Antibody Fv designs against a bacterial SnoaL-like domain-containing protein

The starting design was an antibody Fv that sat across a helical patch and neighbouring loops of a bacterial SnoaL-like domain-containing protein. All structures and binding outcomes here were estimated computationally, and none was measured.

Target: MTERSEASVETLKAITAAFNAHDLDAIMEFFAEDCSLDMPRGPEPWGQRLTGKDAVRAGLATRFAGLPDVHYGEDRHWVSGDLGVSEWLLTGTRADGEKVCVRGCDHWEFRGGEVIRKDSYWKIVEPAT

Starting design: VH: QVQLQESGPGLVKPSETLSLTCTVSGFSFDIFFDHWVRQAPGKGLEWLGVIASNGSTFYNTPFTSRLTISVDTSKNQFSLKLSSVTAADTAVYYCARGPSLYRLHWGQGTLVTVSS VL: EIVLTQSPDFQSVTPKEKVTITCRASQSVYIILHWYQQKPDQSPKLLIKHTSKLESGIPSRFSGSGSGTDFTLTINSLEAEDAATYYCQQPDIKNNTFGQGTKLEIK

In silico complex, binder last:
Amino acid sequence: MTERSEASVETLKAITAAFNAHDLDAIMEFFAEDCSLDMPRGPEPWGQRLTGKDAVRAGLATRFAGLPDVHYGEDRHWVSGDLGVSEWLLTGTRADGEKVCVRGCDHWEFRGGEVIRKDSYWKIVEPAT
Amino acid sequence: QVQLQESGPGLVKPSETLSLTCTVSGFSFDIFFDHWVRQAPGKGLEWLGVIASNGSTFYNTPFTSRLTISVDTSKNQFSLKLSSVTAADTAVYYCARGPSLYRLHWGQGTLVTVSS
Amino acid sequence: EIVLTQSPDFQSVTPKEKVTITCRASQSVYIILHWYQQKPDQSPKLLIKHTSKLESGIPSRFSGSGSGTDFTLTINSLEAEDAATYYCQQPDIKNNTFGQGTKLEIK
């Protein structure tokens, strides 16, 4: 059984490493069964909310399917109690060949060393004229 | 059963281009990562680069100016071109493919000697 | 850029002996570290994934531990067939890294 820890910069760096390894199994080990993910896009002010570990896994799998080369670079992390923030530069290539390069962040909530909420934000990058 | 096989010339002259092809059989995933890794005689493994199934490439920093990796999905093949070779490029070259970056199927390796 | 440094580079070992190999990462890779075995004239073979999880078909005498920057591969009761070179690996879509290797030879 993997040892769990409180919200910490070390934990947030571990999650980023798992994302950059494209290792969905390792990523989901951080999440509680009753977790949620707010996607950065969607019809609501919070984007699109996925509830429960299975739905969160499916949502994250869609990101790797859509951006097979996705990478989170220049990452910076902060924690306060059970709350955390990760800031990064996301790069990748969509199926139609369009390059994605966007700054974003995740707001994390922890309970007993497990992630119960991931709330994702992306900058809106407008096309150059 | 997944199998990978490297092919190409075993001898390359200095300053020329080393060119290898990896042929893959038995692999059924639409998303994959194709790697080239080499091993100089008596030395450790050196990762050269990767091409994702969408065509995106990443090369190890010392090789960015000399290395080209490509994939031909219709032939189930991917390739390596390393330009301007020297004796330091003498190595066993391995190809590898997997649906993730760590669970890889490896070829048996092919020795390429750079000598005049 | 992450550098993986293994220790020792070489070790002469006796069958049935407990053998420990270490891998240190230049920055935290947490549990995303794998171990490979390479016998002479063979391609590498995955032994241990995610620091401590044994790959299917690998004997239980192999085990792994660690987290963050310091990782250990242990062979509890060495067999003659375990004479090989061992590599740690940290996968990353942009920067896939191997340690320099640890060669084990039978005395």

Numbering is sequential along each chain, and residues without a heavy-chain or light-chain label belong to the target. The heavy chain lay mainly against A65, P68 and D69, and reached A21 through CDR-H3. The light chain covered A14, A18 and A26 on the helices, hydrogen-bonded to D23, and set CDR-L3 between N20 and H71.

1. The first design combined heavy-chain Y102R with light-chain D92E/K94H. The tyrosine had grazed D23, the aspartate had brushed N20 and H71, and the lysine had rested on H71. The result was predicted to be a far looser binder than the starting design, which stayed the current lead. It could not be placed reliably on the target, so no contacts explained the loss.

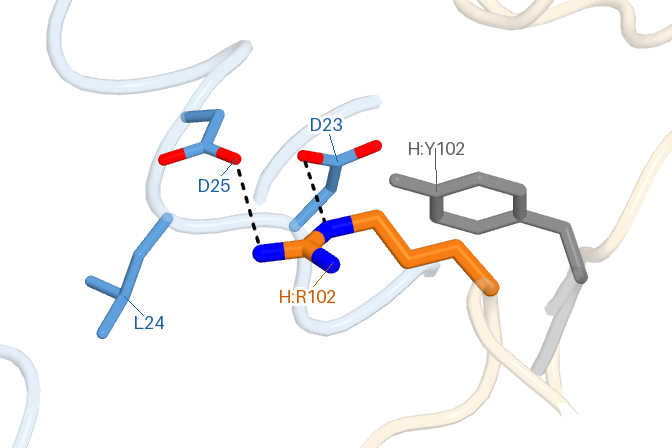
Heavy-chain Y102R near D23, L24 and D25, with the old side chain gray, the new one orange and target residues blue. Only one of the repeated predictions is pictured each time, with dashes for its possible hydrogen bonds; the text follows the consensus of the predictions, so the two can differ.

2. Heavy-chain I31L/L101P changed the residues lying against A65 and A21, respectively. The pair probably left the Fv binding far less tightly, by prediction, and was dropped. No dependable pose emerged. Proline may have distorted CDR-H3, but its effect was not separated from that of the other mutation.

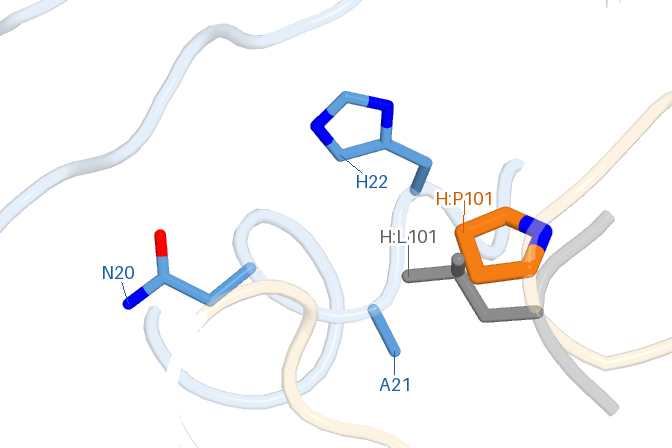
Heavy-chain L101P beside target N20, A21 and H22.

3. Heavy-chain N54S/Y102N came with light-chain H50L. The asparagine had contacted P68 and hydrogen-bonded to the T93 backbone, the tyrosine had grazed D23, and the histidine had hydrogen-bonded to D23. With these mutations, the complex was expected to form far less readily than the current lead's. The pose was uncertain, though losing hydrogen bonds on both chains was a plausible cause.

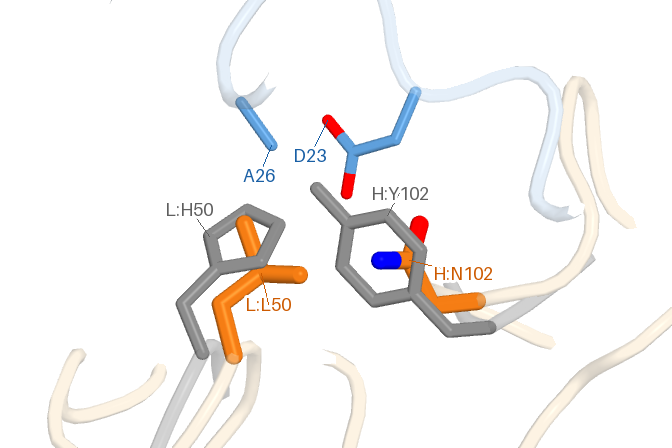
Light-chain H50L and heavy-chain Y102N, overlaid on the earlier pose, with target D23 and A26.

4. Heavy-chain F33Y/Y102T and light-chain D92N replaced residues with only glancing contacts: the phenylalanine with H22 and P68, the tyrosine with D23, and the aspartate with N20 and H71. The set was predicted to be favorable for binding, and this design became the current lead. Heavy-chain Y33 settled against H22 and P68, hydrogen-bonding to H22 and the P68 backbone. Heavy-chain T102 hydrogen-bonded to D23 and heavy-chain I31 gained contact with P68, while light-chain N92 remained peripheral. Well-placed hydroxyls likely helped, although no mutation was isolated.

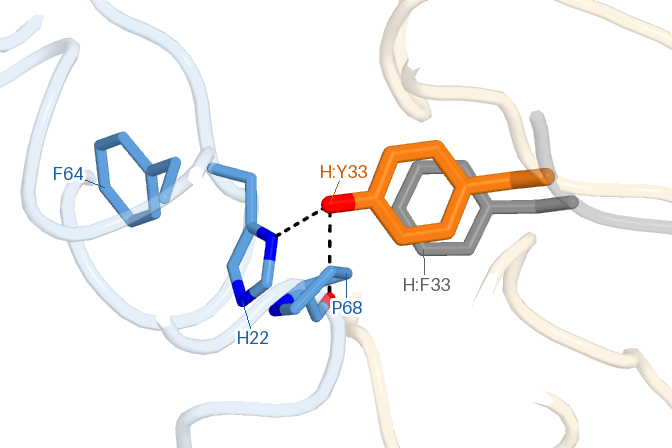
Heavy-chain F33Y among target H22, F64 and P68.

5. Light-chain N92L altered a CDR-L3 residue that had skimmed N20, A21 and H71. It gave a far looser predicted binder than the current lead. The leucine pressed against N20, and light-chain Y30 and I32 picked up K13 and A17, respectively. However, light-chain Y30 lost F30 and light-chain I93 lost H22. A branched, nonpolar side chain beside polar N20 may have shifted the light chain's seating.

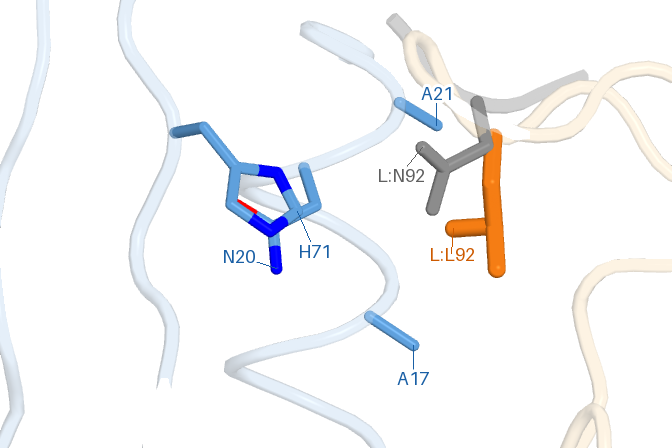
Light-chain N92L with target A17, N20, A21 and H71.

6. Heavy-chain N54D was paired with light-chain I93V. In the current lead, the asparagine lay on P68 and hydrogen-bonded to D69 and the T93 backbone. The isoleucine contacted H22, D69 and H71 and shared a backbone hydrogen bond with N20. Modelling suggested that the pair left the Fv binding far less tightly. It gave no trustworthy pose, but aspartate lacks asparagine's side-chain donor and might have repelled D69.

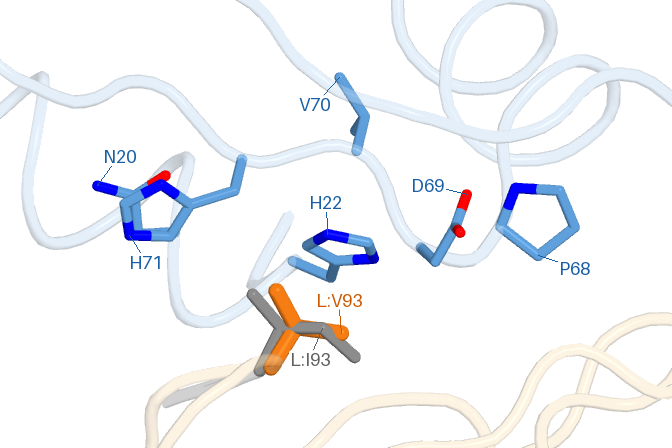
Light-chain I93V with target N20, H22 and P68 through H71.

7. Heavy-chain N54Y and light-chain K94Y replaced the asparagine bonded to D69 and T93 and the lysine resting on H71. With both tyrosines, the complex was predicted to form far less readily, and the current lead stood. No clear binding geometry was found. A ring may have been too bulky for the asparagine's site, though either mutation could have been responsible.

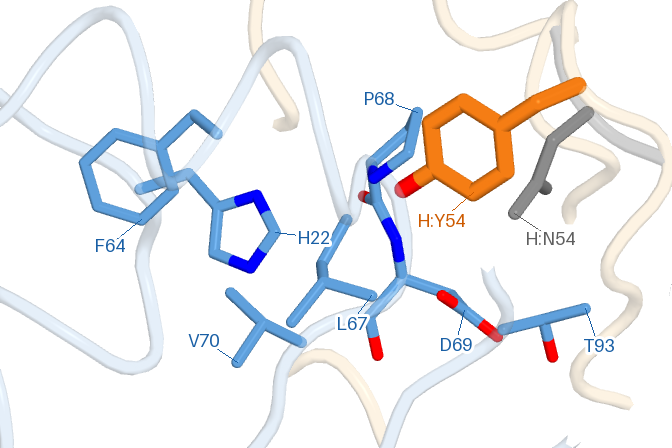
Heavy-chain N54Y, overlaid on the earlier pose, near target residues including P68, D69 and T93.

8. Light-chain I32M changed a CDR-L1 residue that had sat on A18. The mutation was computed to be favorable for binding and was carried into the current lead. Methionine spanned A17, A18, D23 and A26. Light-chain Y30 traded F30 for K13, and light-chain P91 closed onto A21. Alanines make a shallow nonpolar surface, which the longer, flexible side chain probably covered more fully.

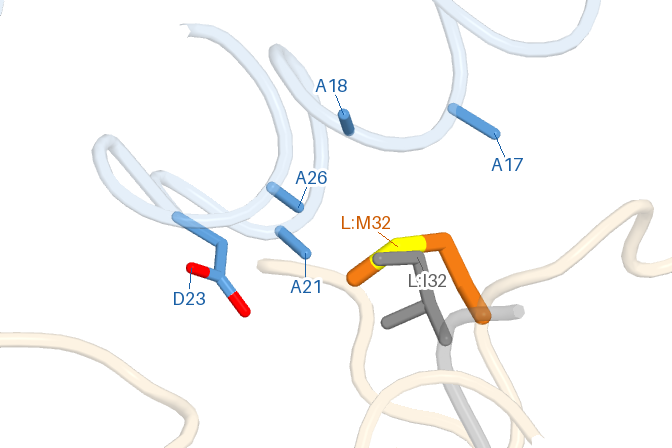
Light-chain I32M with target A17, A18, A21, D23 and A26.

9. Next came light-chain P91V, at the proline now lying against A21. The resulting Fv was predicted to bind about as tightly as the current lead, which was retained. Valine only grazed A21, while light-chain N92 moved against N20, so the small changes may have cancelled out.

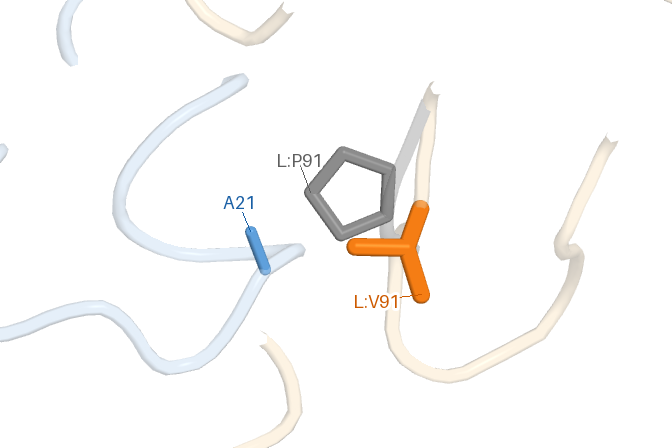
Light-chain P91V beside target A21.

10. Heavy-chain F58K/L101K and light-chain M32K put lysines where phenylalanine had met D69, leucine had met A21, and methionine had covered A17, A18, D23 and A26. In the prediction, they left the Fv binding far less tightly than the current lead. The pose was unresolved. Burying charge against alanines was a likely cost that nearby acidic residues did not repay.

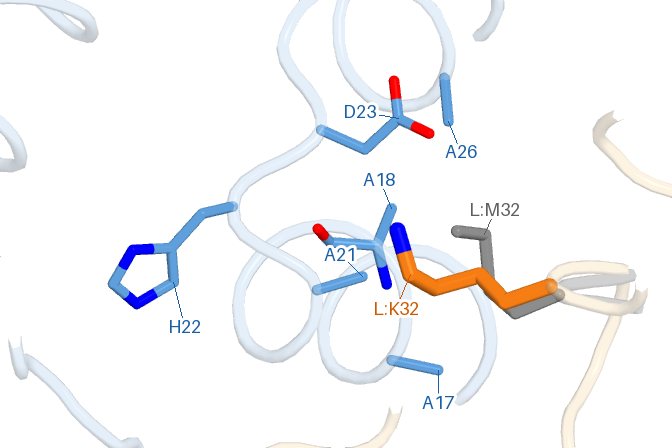
Light-chain M32K, overlaid on the earlier pose, near target residues including A17, A18, D23 and A26.

11. Heavy-chain L101Y and light-chain I31L replaced the leucine on A21 and an isoleucine with no lasting target contact. After these mutations, the complex was expected to form less readily than the current lead's. The tyrosine scarcely reached A21, light-chain L31 stayed unengaged, and light-chain M32 lost D23. The ring probably fitted over A21 less well than leucine had.

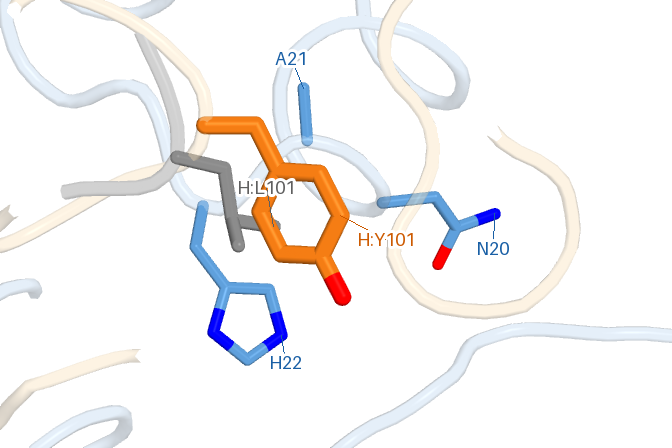
Heavy-chain L101Y beside target N20, A21 and H22.

12. Light-chain I31R/P91V changed the same unengaged isoleucine and the proline on A21. The pair was predicted to be favorable for binding, and both mutations entered the current lead. Arginine lay against F30, valine brushed A21, and light-chain K49 in the framework formed a salt bridge with D25. Since the valine alone had been neutral in design 9, the arginine probably drove the gain, alone or in combination. Its long side chain could reach F30, and its charge may have suited this acidic helix.

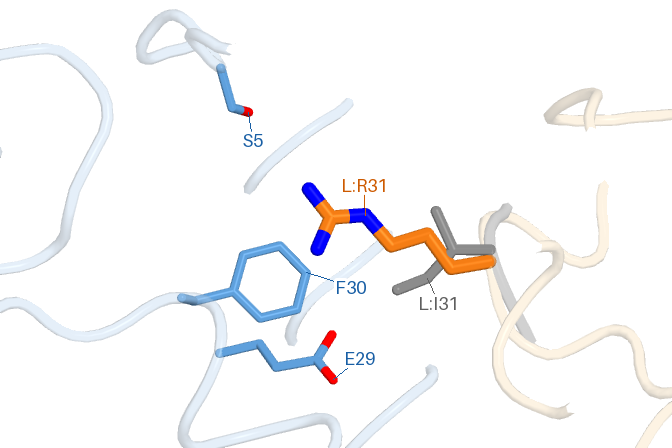
Light-chain I31R with target S5, E29 and F30.

13. Heavy-chain S100R accompanied light-chain Y30P/R31L. The serine had skimmed H22, the tyrosine had covered K13, A14 and A17, and the arginine had lain on F30. This was a far looser predicted binder than the current lead. Heavy-chain R100 formed salt bridges with D23 and D25 but approached the target's positive R57. Light-chain L31 kept F30, while light-chain P30 gave up A17. Light-chain K49 and H50 lost D25, and heavy-chain N54 lost its bond to D69. These losses and the repulsion seemingly outweighed the new salt bridges and some added packing on N20 and A21.

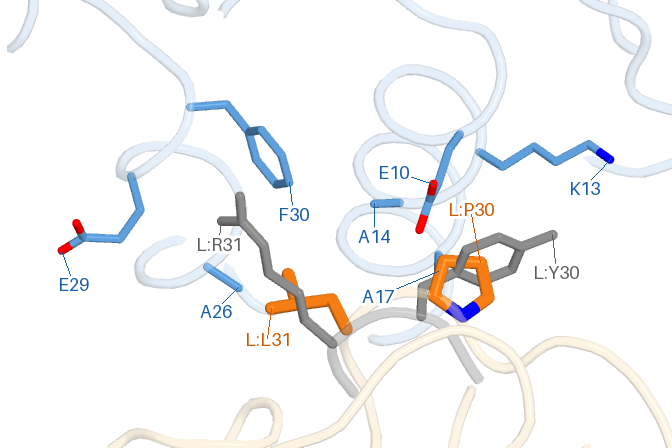
Light-chain Y30P/R31L near target residues including K13, A14, A17 and F30.

14. Heavy-chain I31F was combined with light-chain K53Y/K94N. The isoleucine had contacted A65 and P68, light-chain K53 had formed a salt bridge with E29, and light-chain K94 had rested on H71. The set probably left the Fv binding far less tightly, as modelled, and was not kept. Phenylalanine traded P68 for F64, tyrosine only grazed E29, and the new asparagine held no stable contact. Heavy-chain N54 also lost its bond to D69. Giving up both lysine contacts likely contributed.

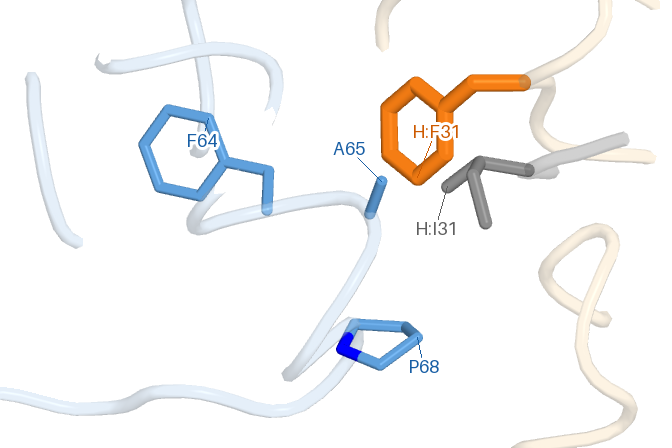
Heavy-chain I31F with target F64, A65 and P68.

15. Light-chain N92T replaced the asparagine that lightly touched N20, A21 and H71. With threonine there, the complex was predicted to form far less readily than the current lead's. Threonine sat against N20, and light-chain R31 lost F30, changes that hardly explained so large a drop. Since polar threonine and nonpolar leucine both fared badly, the site may have depended on asparagine's flat amide more than on polarity alone.

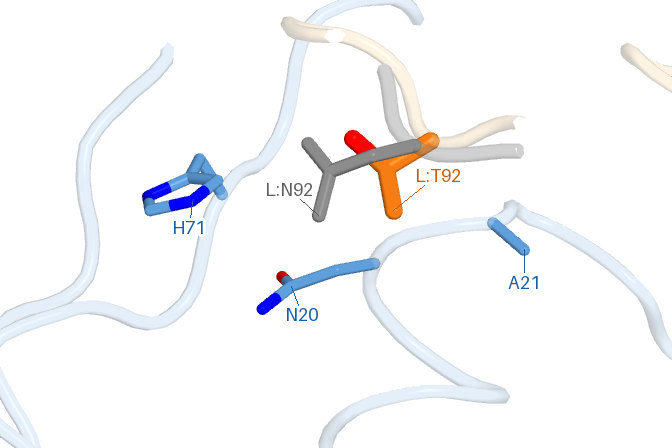
Light-chain N92T with target N20, A21 and H71.

16. Heavy-chain F58Y/S100N came with light-chain I93V. The phenylalanine had lain on D69, the serine had skimmed H22, and the isoleucine had engaged N20, H22, D69 and H71. The set was computed to be strongly unfavorable for binding, and the current lead stayed. Valine kept the isoleucine's contacts, but tyrosine eased away from D69 and the new asparagine merely brushed A21, H22 and D23. Heavy-chain N54 again lost its bond to D69, suggesting a weakened hold on that loop.

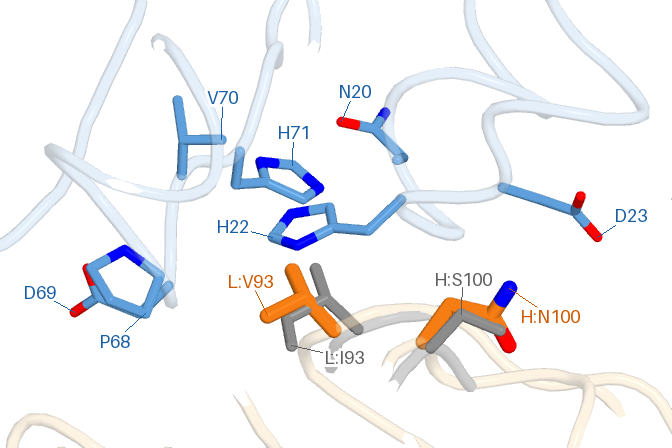
Light-chain I93V and heavy-chain S100N near target residues including N20, H22, D23, D69 and H71.

Design 12 was the best overall, carrying heavy-chain F33Y/Y102T and light-chain I31R/I32M/P91V/D92N. It was predicted to bind far better than the starting design, with a confidently modelled interface.

Final design: VH: QVQLQESGPGLVKPSETLSLTCTVSGFSFDIFYDHWVRQAPGKGLEWLGVIASNGSTFYNTPFTSRLTISVDTSKNQFSLKLSSVTAADTAVYYCARGPSLTRLHWGQGTLVTVSS VL: EIVLTQSPDFQSVTPKEKVTITCRASQSVYRMLHWYQQKPDQSPKLLIKHTSKLESGIPSRFSGSGSGTDFTLTINSLEAEDAATYYCQQVNIKNNTFGQGTKLEIK

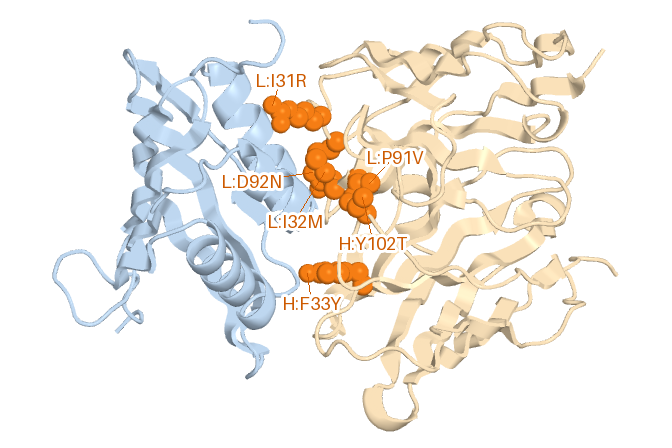
The whole final complex, with the target pale blue, the Fv pale orange and side chains that differ from the start as orange spheres.

On the target's loops, the predictions favored well-placed hydrogen bonds: heavy-chain Y33 to H22 and P68, heavy-chain N54 and S56 to D69, and heavy-chain T102 and light-chain H50 to D23. Nonpolar heavy-chain I31 and F58 and light-chain I93 supplied the surrounding packing, with light-chain K94 on H71. Over the helical alanines, they favored uncharged side chains of matching shape, namely light-chain Y30 and M32 and heavy-chain L101. At the acidic edge, they favored long, basic ones, with light-chain K49 at D25, light-chain K53 at E29 and light-chain R31 along F30. Light-chain position 91 tolerated proline or valine.

The clearest substitutions to avoid were leucine and threonine at light-chain N92, each tested alone. Evidence from combined mutations also argued against lysine over the alanines, against replacing heavy-chain N54 or L101, and against adding salt bridges at the expense of existing contacts.